# Shaping a nanobody against a Sphingopyxis HTH iclR-type protein

The target is an HTH iclR-type domain-containing protein from Sphingopyxis.

Target sequence: MFDPDREKPSADYLLRAMAIMKSMDAGANLISEISYATALPVTTVIRTAAILADDRIIKATLVGSDVELSFIRRGLPLQP

Starting nanobody, numbered sequentially rather than by an antibody scheme: EVQLVESGGGLVQPGGSLRLSCAASGRTDSTLAMAWFRQAPGQEREFVAGISWNGGDTLYADSVRGRFTNSRDNSKNTLYLQMNSLRAEDTAVYYCAAGIIPYPDLWGDASLYLYWGQGTLVTVSS

Here is the predicted structure of the unmutated complex.
């Protein structure tokens, strides 16, 4: 059941996570908006956001038919 | 942080029924969808059924529509799959998955789910 070798951070993951968080700082908080702003496919945004949420950097909330990502205040902000 | 445990698998004759359970525990506050996938030997993992975390939406693969029913007991954080009219082609290991997939048309993409159970074997054989 438990797998401690779950996907580890990679350079590609870190770049995608930084892009997502930068778009959130700029006001794009829905997954659809983030996908548009970053030019990442929606599926890539979902996969990356799931990892960020598991690490408690962000949380995900349903808003209508989309998902709003928001920072968990106690996390450290990333600076470009 | 989310643990999923499947149960209820077993051996059954064609035409029979089984009910699978998936108990979720841990931090489920960002979980927005749960799904059942299955994998037969030598095959890719295949979507079976999905349900929103709040139980409001359901989706079924064409191969199981009308025979399988997905449901949730929110008080127990448990997903159920009622499987009726079982066929030999339903033989597989069944996995429960959870993730933040709000769009039902994407529930079938296994790569989007971060959390998986270990699976429960269903064998349909004469």
């Amino acid at each position: 059941m438990f797998d401690p070798d779950r996907e580890k951070p990679s350079a590609d993951y870190l770049l995608r996570a930084m892009a997502i968080m930068k778009s959130m700082d700029a006001g794009a908080n829905l997954i659809s908006e983030i996908s548009y702003a970053t030019a990442l496919p929606v599926t890539t945004v979902i996969r990356t956001a799931a990892i960020l949420a598991d690490d408690r950097i962000i949380k995900a909330t349903l808003v209508g038919s989309d998902v709003e990502l928001s920072f968990i205040r106690r996390g450290l902000p990333l600076q470009p | 942080e989310v643990q999923l445990v499947e149960s209820g698998g077993g051996l059954v004759q064609p035409g029979g029924s089984l009910r699978l359970s998936c108990a979720a525990s841990g931090r489920t506050d960002s979980t927005l969808a749960m799904a059942w996938f299955r994998q037969a030997p030598g095959q890719e993992r295949e979507f079976v059924a999905g349900i929103s975390w709040n139980g409001g939406d359901t989706l079924y693969a064409d191969s199981v529509r009308g025979r399988f029913t997905n449901s949730r007991d929110n008080s127990k954080n448990t997903l159920y799959l009622q499987m009726n009219s079982l066929r030999a082609e339903d033989t597989a290991v069944y996995y429960c998955a959870a993730g933040i997939i709000p769009y039902p048309d994407l529930w079938g993409d296994a790569s989007l789910y971060l959390y998986w159970g270990q699976g429960t074997l269903v064998t349909v054989s004469s």

All structures and binding effects here were computed, not measured.

## The CDR1 and CDR3 contacts

The first candidate combined R27→V, P102→K and L114→G. In the nanobody, R27 lay against the target's like-charged R56, P102 against its V67, and L114 against its A50 and D54. Binding was predicted to weaken sharply, and no reliable pose emerged. Losing two nonpolar contacts may have been costly, but no single swap could be blamed.

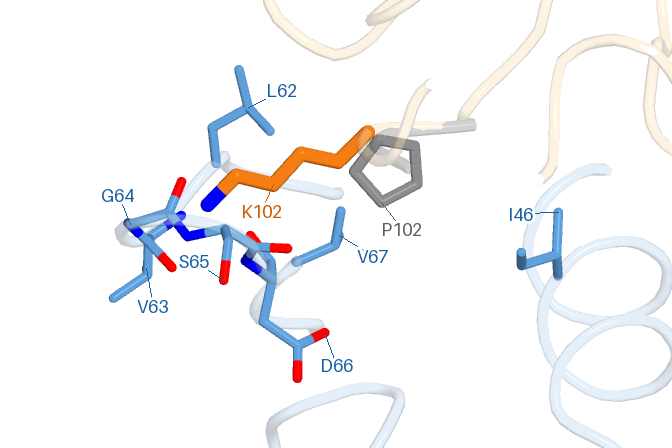
P102→K overlaid on the starting pose near target I46, D66 and V67, with the old side chain gray, the new one orange and target residues blue. Only one of the repeated predictions is pictured each time, with dashes for its possible hydrogen bonds; some don't hold up in repeat predictions, and the text doesn't count them.

The next candidate made the swap T31→V at a CDR1 position with no consistent target contact. It was predicted to strengthen binding and became the template, the design on which further swaps were made. Valine made no consistent contact either, so the contacts did not explain the gain.

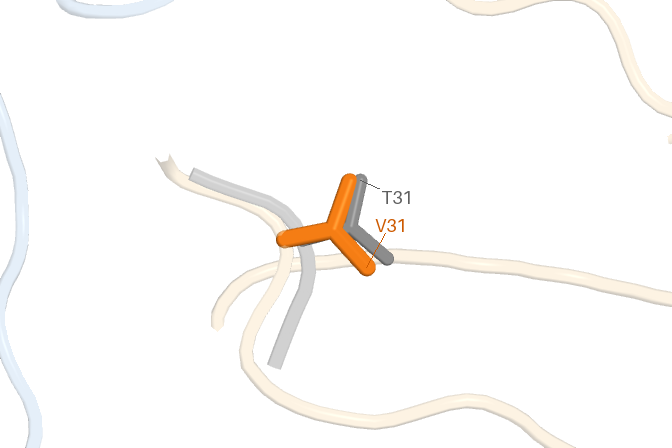
T31→V, with no target residue close enough to draw.

Next door, L32→T changed a residue resting on the target's A60, L62 and V67. Predicted binding strengthened again, and this became the template. Threonine kept all three partners. The nanobody's Y103 gained a backbone-to-backbone hydrogen bond with target S65, while Y103 and L106 lost their contacts with target V42 and T43, respectively. The smaller side chain may have let CDR3 settle differently.

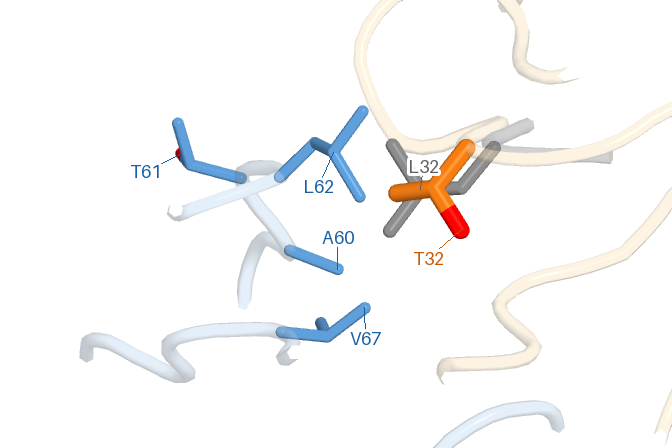
L32→T beside target A60, L62 and V67.

## Around the target's A60 and L62

In CDR2, S52→V replaced a serine that only grazed the target's L62. Predicted binding stayed about level, so the template stood. Valine also just grazed L62, apparently too distant to benefit from its greater hydrophobicity, and the nanobody's I101 lost contact with target I46.

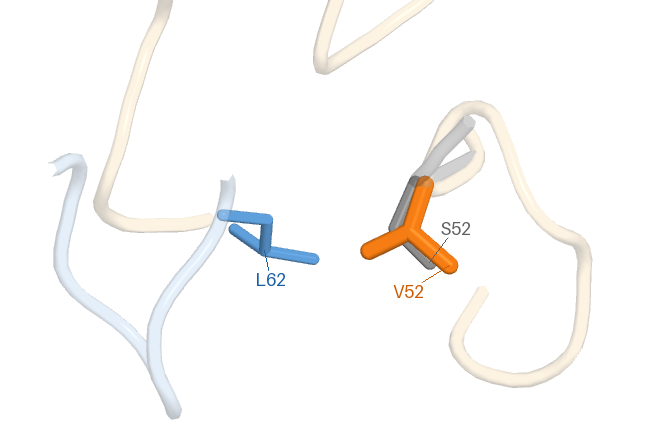
S52→V near target L62.

S30→N altered a CDR1 serine that touched the target's A60 and hydrogen-bonded to its backbone. The swap made no real difference to predicted binding and was dropped. Asparagine kept the bond and reached target A53 and K59, but the nanobody's T32 slipped off A60, perhaps an even trade.

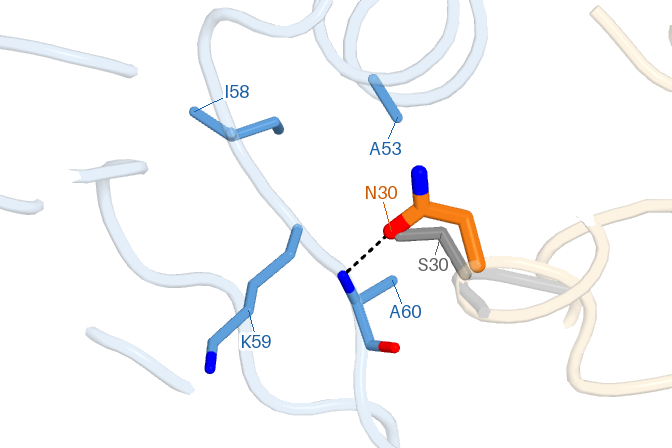
S30→N among target A53, K59 and A60.

Another candidate joined T32→K, I100→Y and L114→H. T32 had sat on the target's A60, L62 and V67, I100 on its A49, A50 and A60, and L114 on its F2, P4, A50 and D54. The set was predicted to weaken binding greatly and yielded no trustworthy pose. Bulkier or more polar side chains plausibly fitted these mostly nonpolar patches poorly, though their effects could not be separated.

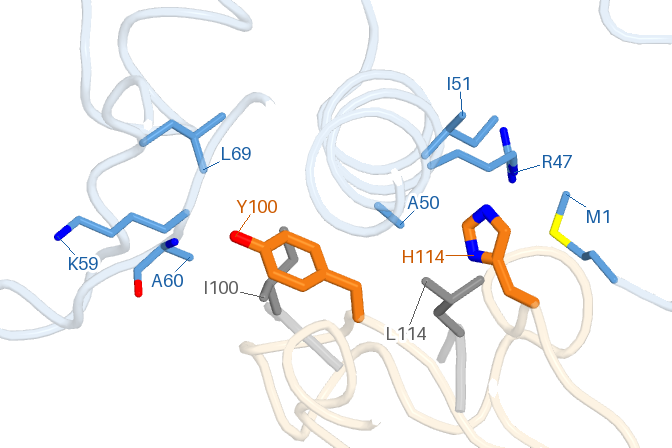
I100→Y and L114→H with target residues including A50, I51 and A60.

## CDR3 and its neighboring loops

G56→D, I101→V and Y103→F came together. The nanobody's G56 had no lasting contact, and I101 touched target I46. Y103 lay along target S65 and D66, with its backbone bond to S65 and a hydrogen bond to D66. This candidate was predicted to strengthen binding, and all three swaps entered the template.

Neither D56 nor V101 held a steady contact. F103 gave up the bond to target D66 but kept the packing and the backbone bond, suggesting that the hydroxyl was dispensable. The contacts did not reveal which swap helped.

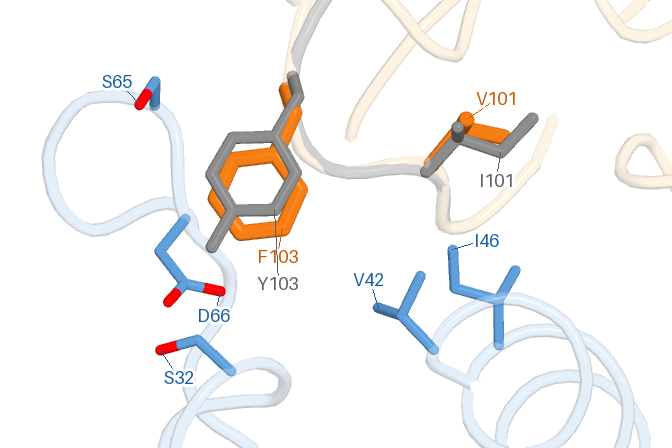
Y103→F and I101→V near target I46, S65 and D66.

The following candidate carried S30→R, P104→I and Y113→F. S30 had bonded to the backbone of target A60, while P104 and Y113 only brushed target S65 and F2, respectively. Predicted binding weakened substantially. R30 bonded to the backbone of target A53 instead and lay against the positively charged R56. I104 had no steady partner, F113 still brushed F2, and the nanobody's S111 lost its backbone bond to target R47. Charge repulsion or the loss of proline's stiffness could have contributed.

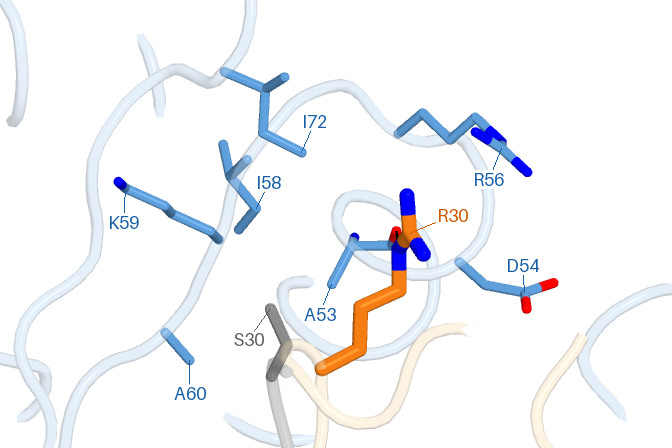
S30→R near target A53, R56 and A60.

## The rim of the interface

D29→L changed a CDR1 residue in only faint contact with the target's A60. Binding was predicted to hold steady, and the template was retained. Leucine's contact was just as faint, so it probably had little surface to bury.

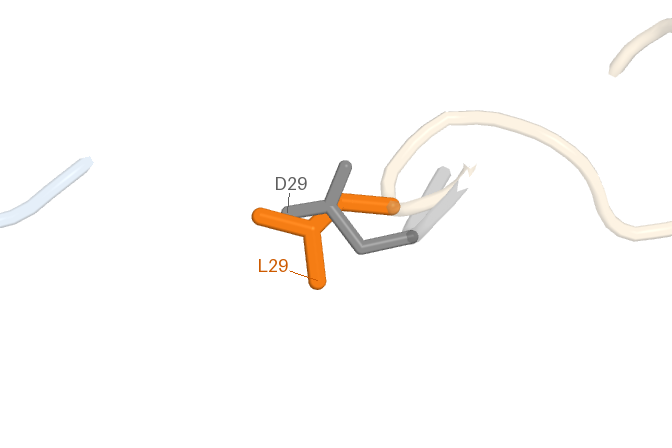
D29→L, with no target residue near enough to show.

R27→K, P104→A and D109→K were tried as a group. R27 leaned on the target's R56, while P104 skimmed its S65 and D109 its R47. Predicted binding was essentially unchanged, and none was kept. K27 preserved the like-charge pairing, A104 had no regular contact, and K109 skimmed target T43. The nanobody's S111 lost a hydrogen bond to R47. These peripheral positions seemed tolerant, although opposing effects might have canceled.

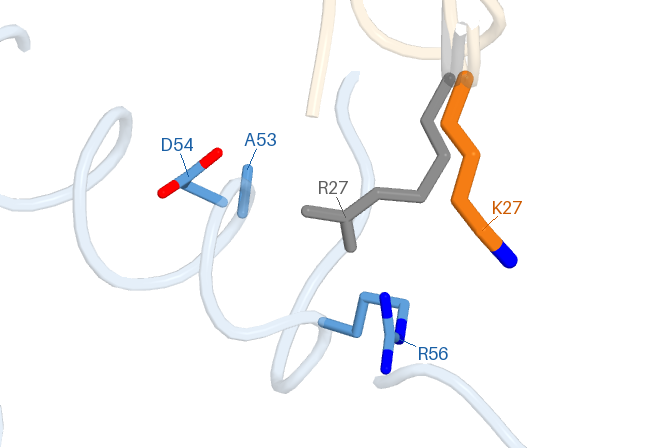
R27→K beside target A53, D54 and R56.

## The nonpolar patches and the target's S65 loop

One candidate combined S30→N, P102→L and L106→A. S30 had its bond to target A60, P102 nestled among target I31, I46, D66 and V67, and L106 lightly touched target V42 and I46. The prediction was for much weaker binding.

N30 now rested on target K59 without the bond, and L102 and A106 made only glancing contacts. The nanobody's I100 and V101 found new partners, but F103 lost its backbone bond to target S65. Since S30→N alone had been neutral on an earlier template, the CDR3 swaps were the likelier cause.

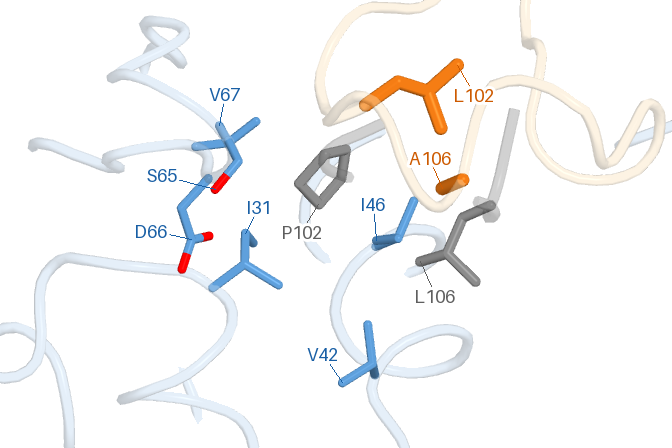
P102→L and L106→A near target I31, V42, I46 and V67.

L114→F enlarged the residue covering the target's F2, P4, A50 and D54. It left predicted binding about where it was and was not adopted. The ring kept those partners and added target I51, suggesting that the patch had room for more bulk without rewarding it.

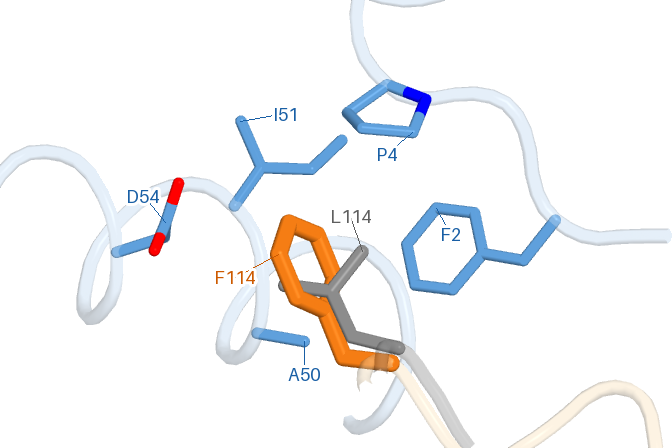
L114→F against target F2, P4, A50, I51 and D54.

S30→T, T32→Y and F103→D formed the next candidate. S30 had bonded to target A60, T32 had rested on target A60, L62 and V67, and F103 had lain along target S65 and D66. Binding was predicted to weaken severely. T30 kept the bond, but Y32 and D103 had no stable contacts, even as the nanobody's V31 gained a backbone bond to A60. Tyrosine may have been too large, and aspartate may have been repelled by target D66.

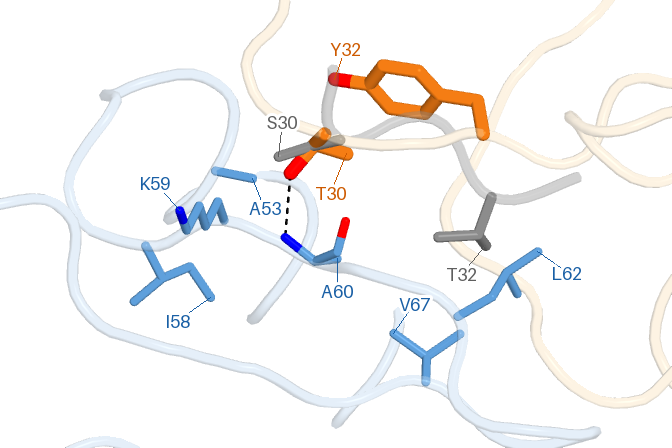
S30→T and T32→Y near target A60, L62 and V67.

P102→L was then tested alone, replacing the proline set among the target's I31, I46, D66 and V67. It was predicted to weaken binding drastically. Leucine touched the same residues, but the nanobody's F103 lost both its backbone bond to target S65 and its contact with D66, and T32 left target A60. Proline's compact, rigid ring probably held the loop in register. This swap could by itself account for the earlier loss in the trio containing it.

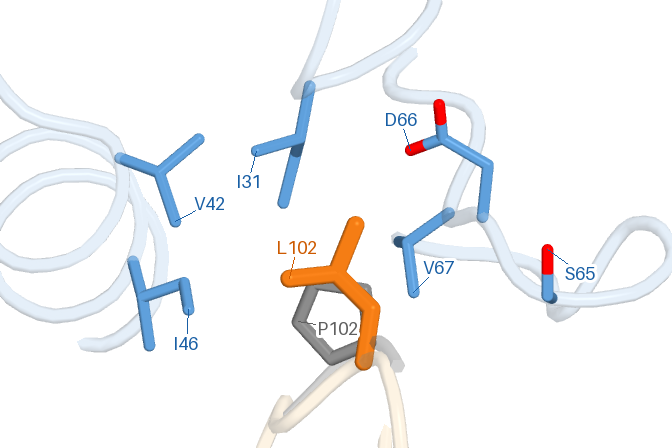
P102→L among target I31, I46, D66 and V67.

F103→L changed the residue that lay on the target's S65 and D66 and shared a backbone bond with S65. Predicted binding weakened, though less steeply than with P102→L. Leucine kept only the packing against S65. A flat aromatic ring may be what positions the backbone for that bond.

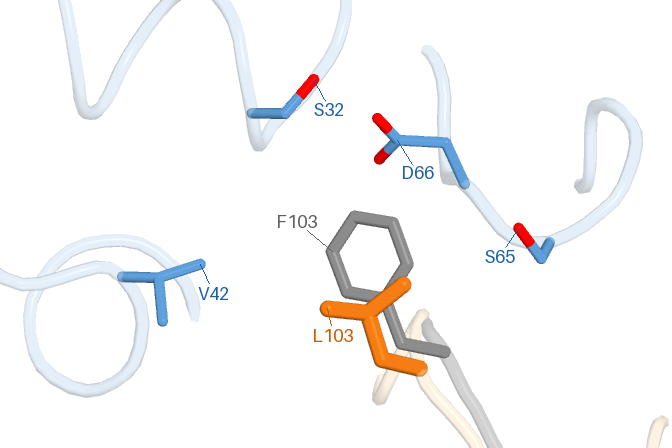
F103→L beside target S65 and D66.

## The CDR1 link to A60

S30→T, on its own, replaced the serine bonded to the backbone of the target's A60. Predicted binding hardly moved, so the template stayed. Threonine lost the bond and leaned on target A53 instead, implying that the bond was not essential.

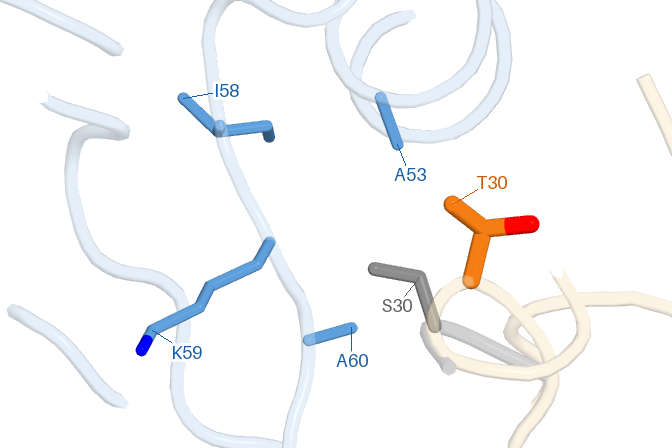
S30→T near target A53, K59 and A60.

## The interface as a whole

The best design carried T31→V, L32→T, G56→D, I101→V and Y103→F. It had a confidently modeled interface and was predicted to bind far more strongly than the starting nanobody.

Final sequence: EVQLVESGGGLVQPGGSLRLSCAASGRTDSVTAMAWFRQAPGQEREFVAGISWNGDDTLYADSVRGRFTNSRDNSKNTLYLQMNSLRAEDTAVYYCAAGIVPFPDLWGDASLYLYWGQGTLVTVSS

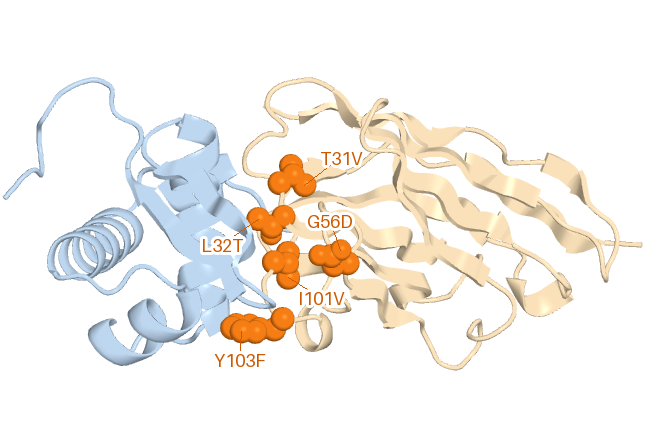
The whole final complex, with the target pale blue, the nanobody pale orange and the changed side chains as orange spheres.

The predictions favor an interface built on CDR3. They call for proline at nanobody position 102, against target I31, I46 and V67, and an aromatic ring at 103, with its backbone bonded to target S65. In CDR1, they prefer threonine to leucine at 32, on target A60, L62 and V67, and valine to threonine at 31. Small polar residues suit position 30, and either leucine or phenylalanine suits 114.

The nanobody's nonpolar I100 and L112 and the hydrogen bonds from S111 and Y115 to target R47 and D54 complete the main contacts, though none was probed alone.

The predictions argue most clearly against leucine at 102 or 103. Long or bulky residues at 32, arginine at 30 and aspartate at 103 also look risky, but were seen only in combinations. Extra hydrophobicity at 29 or 52 brought no predicted gain.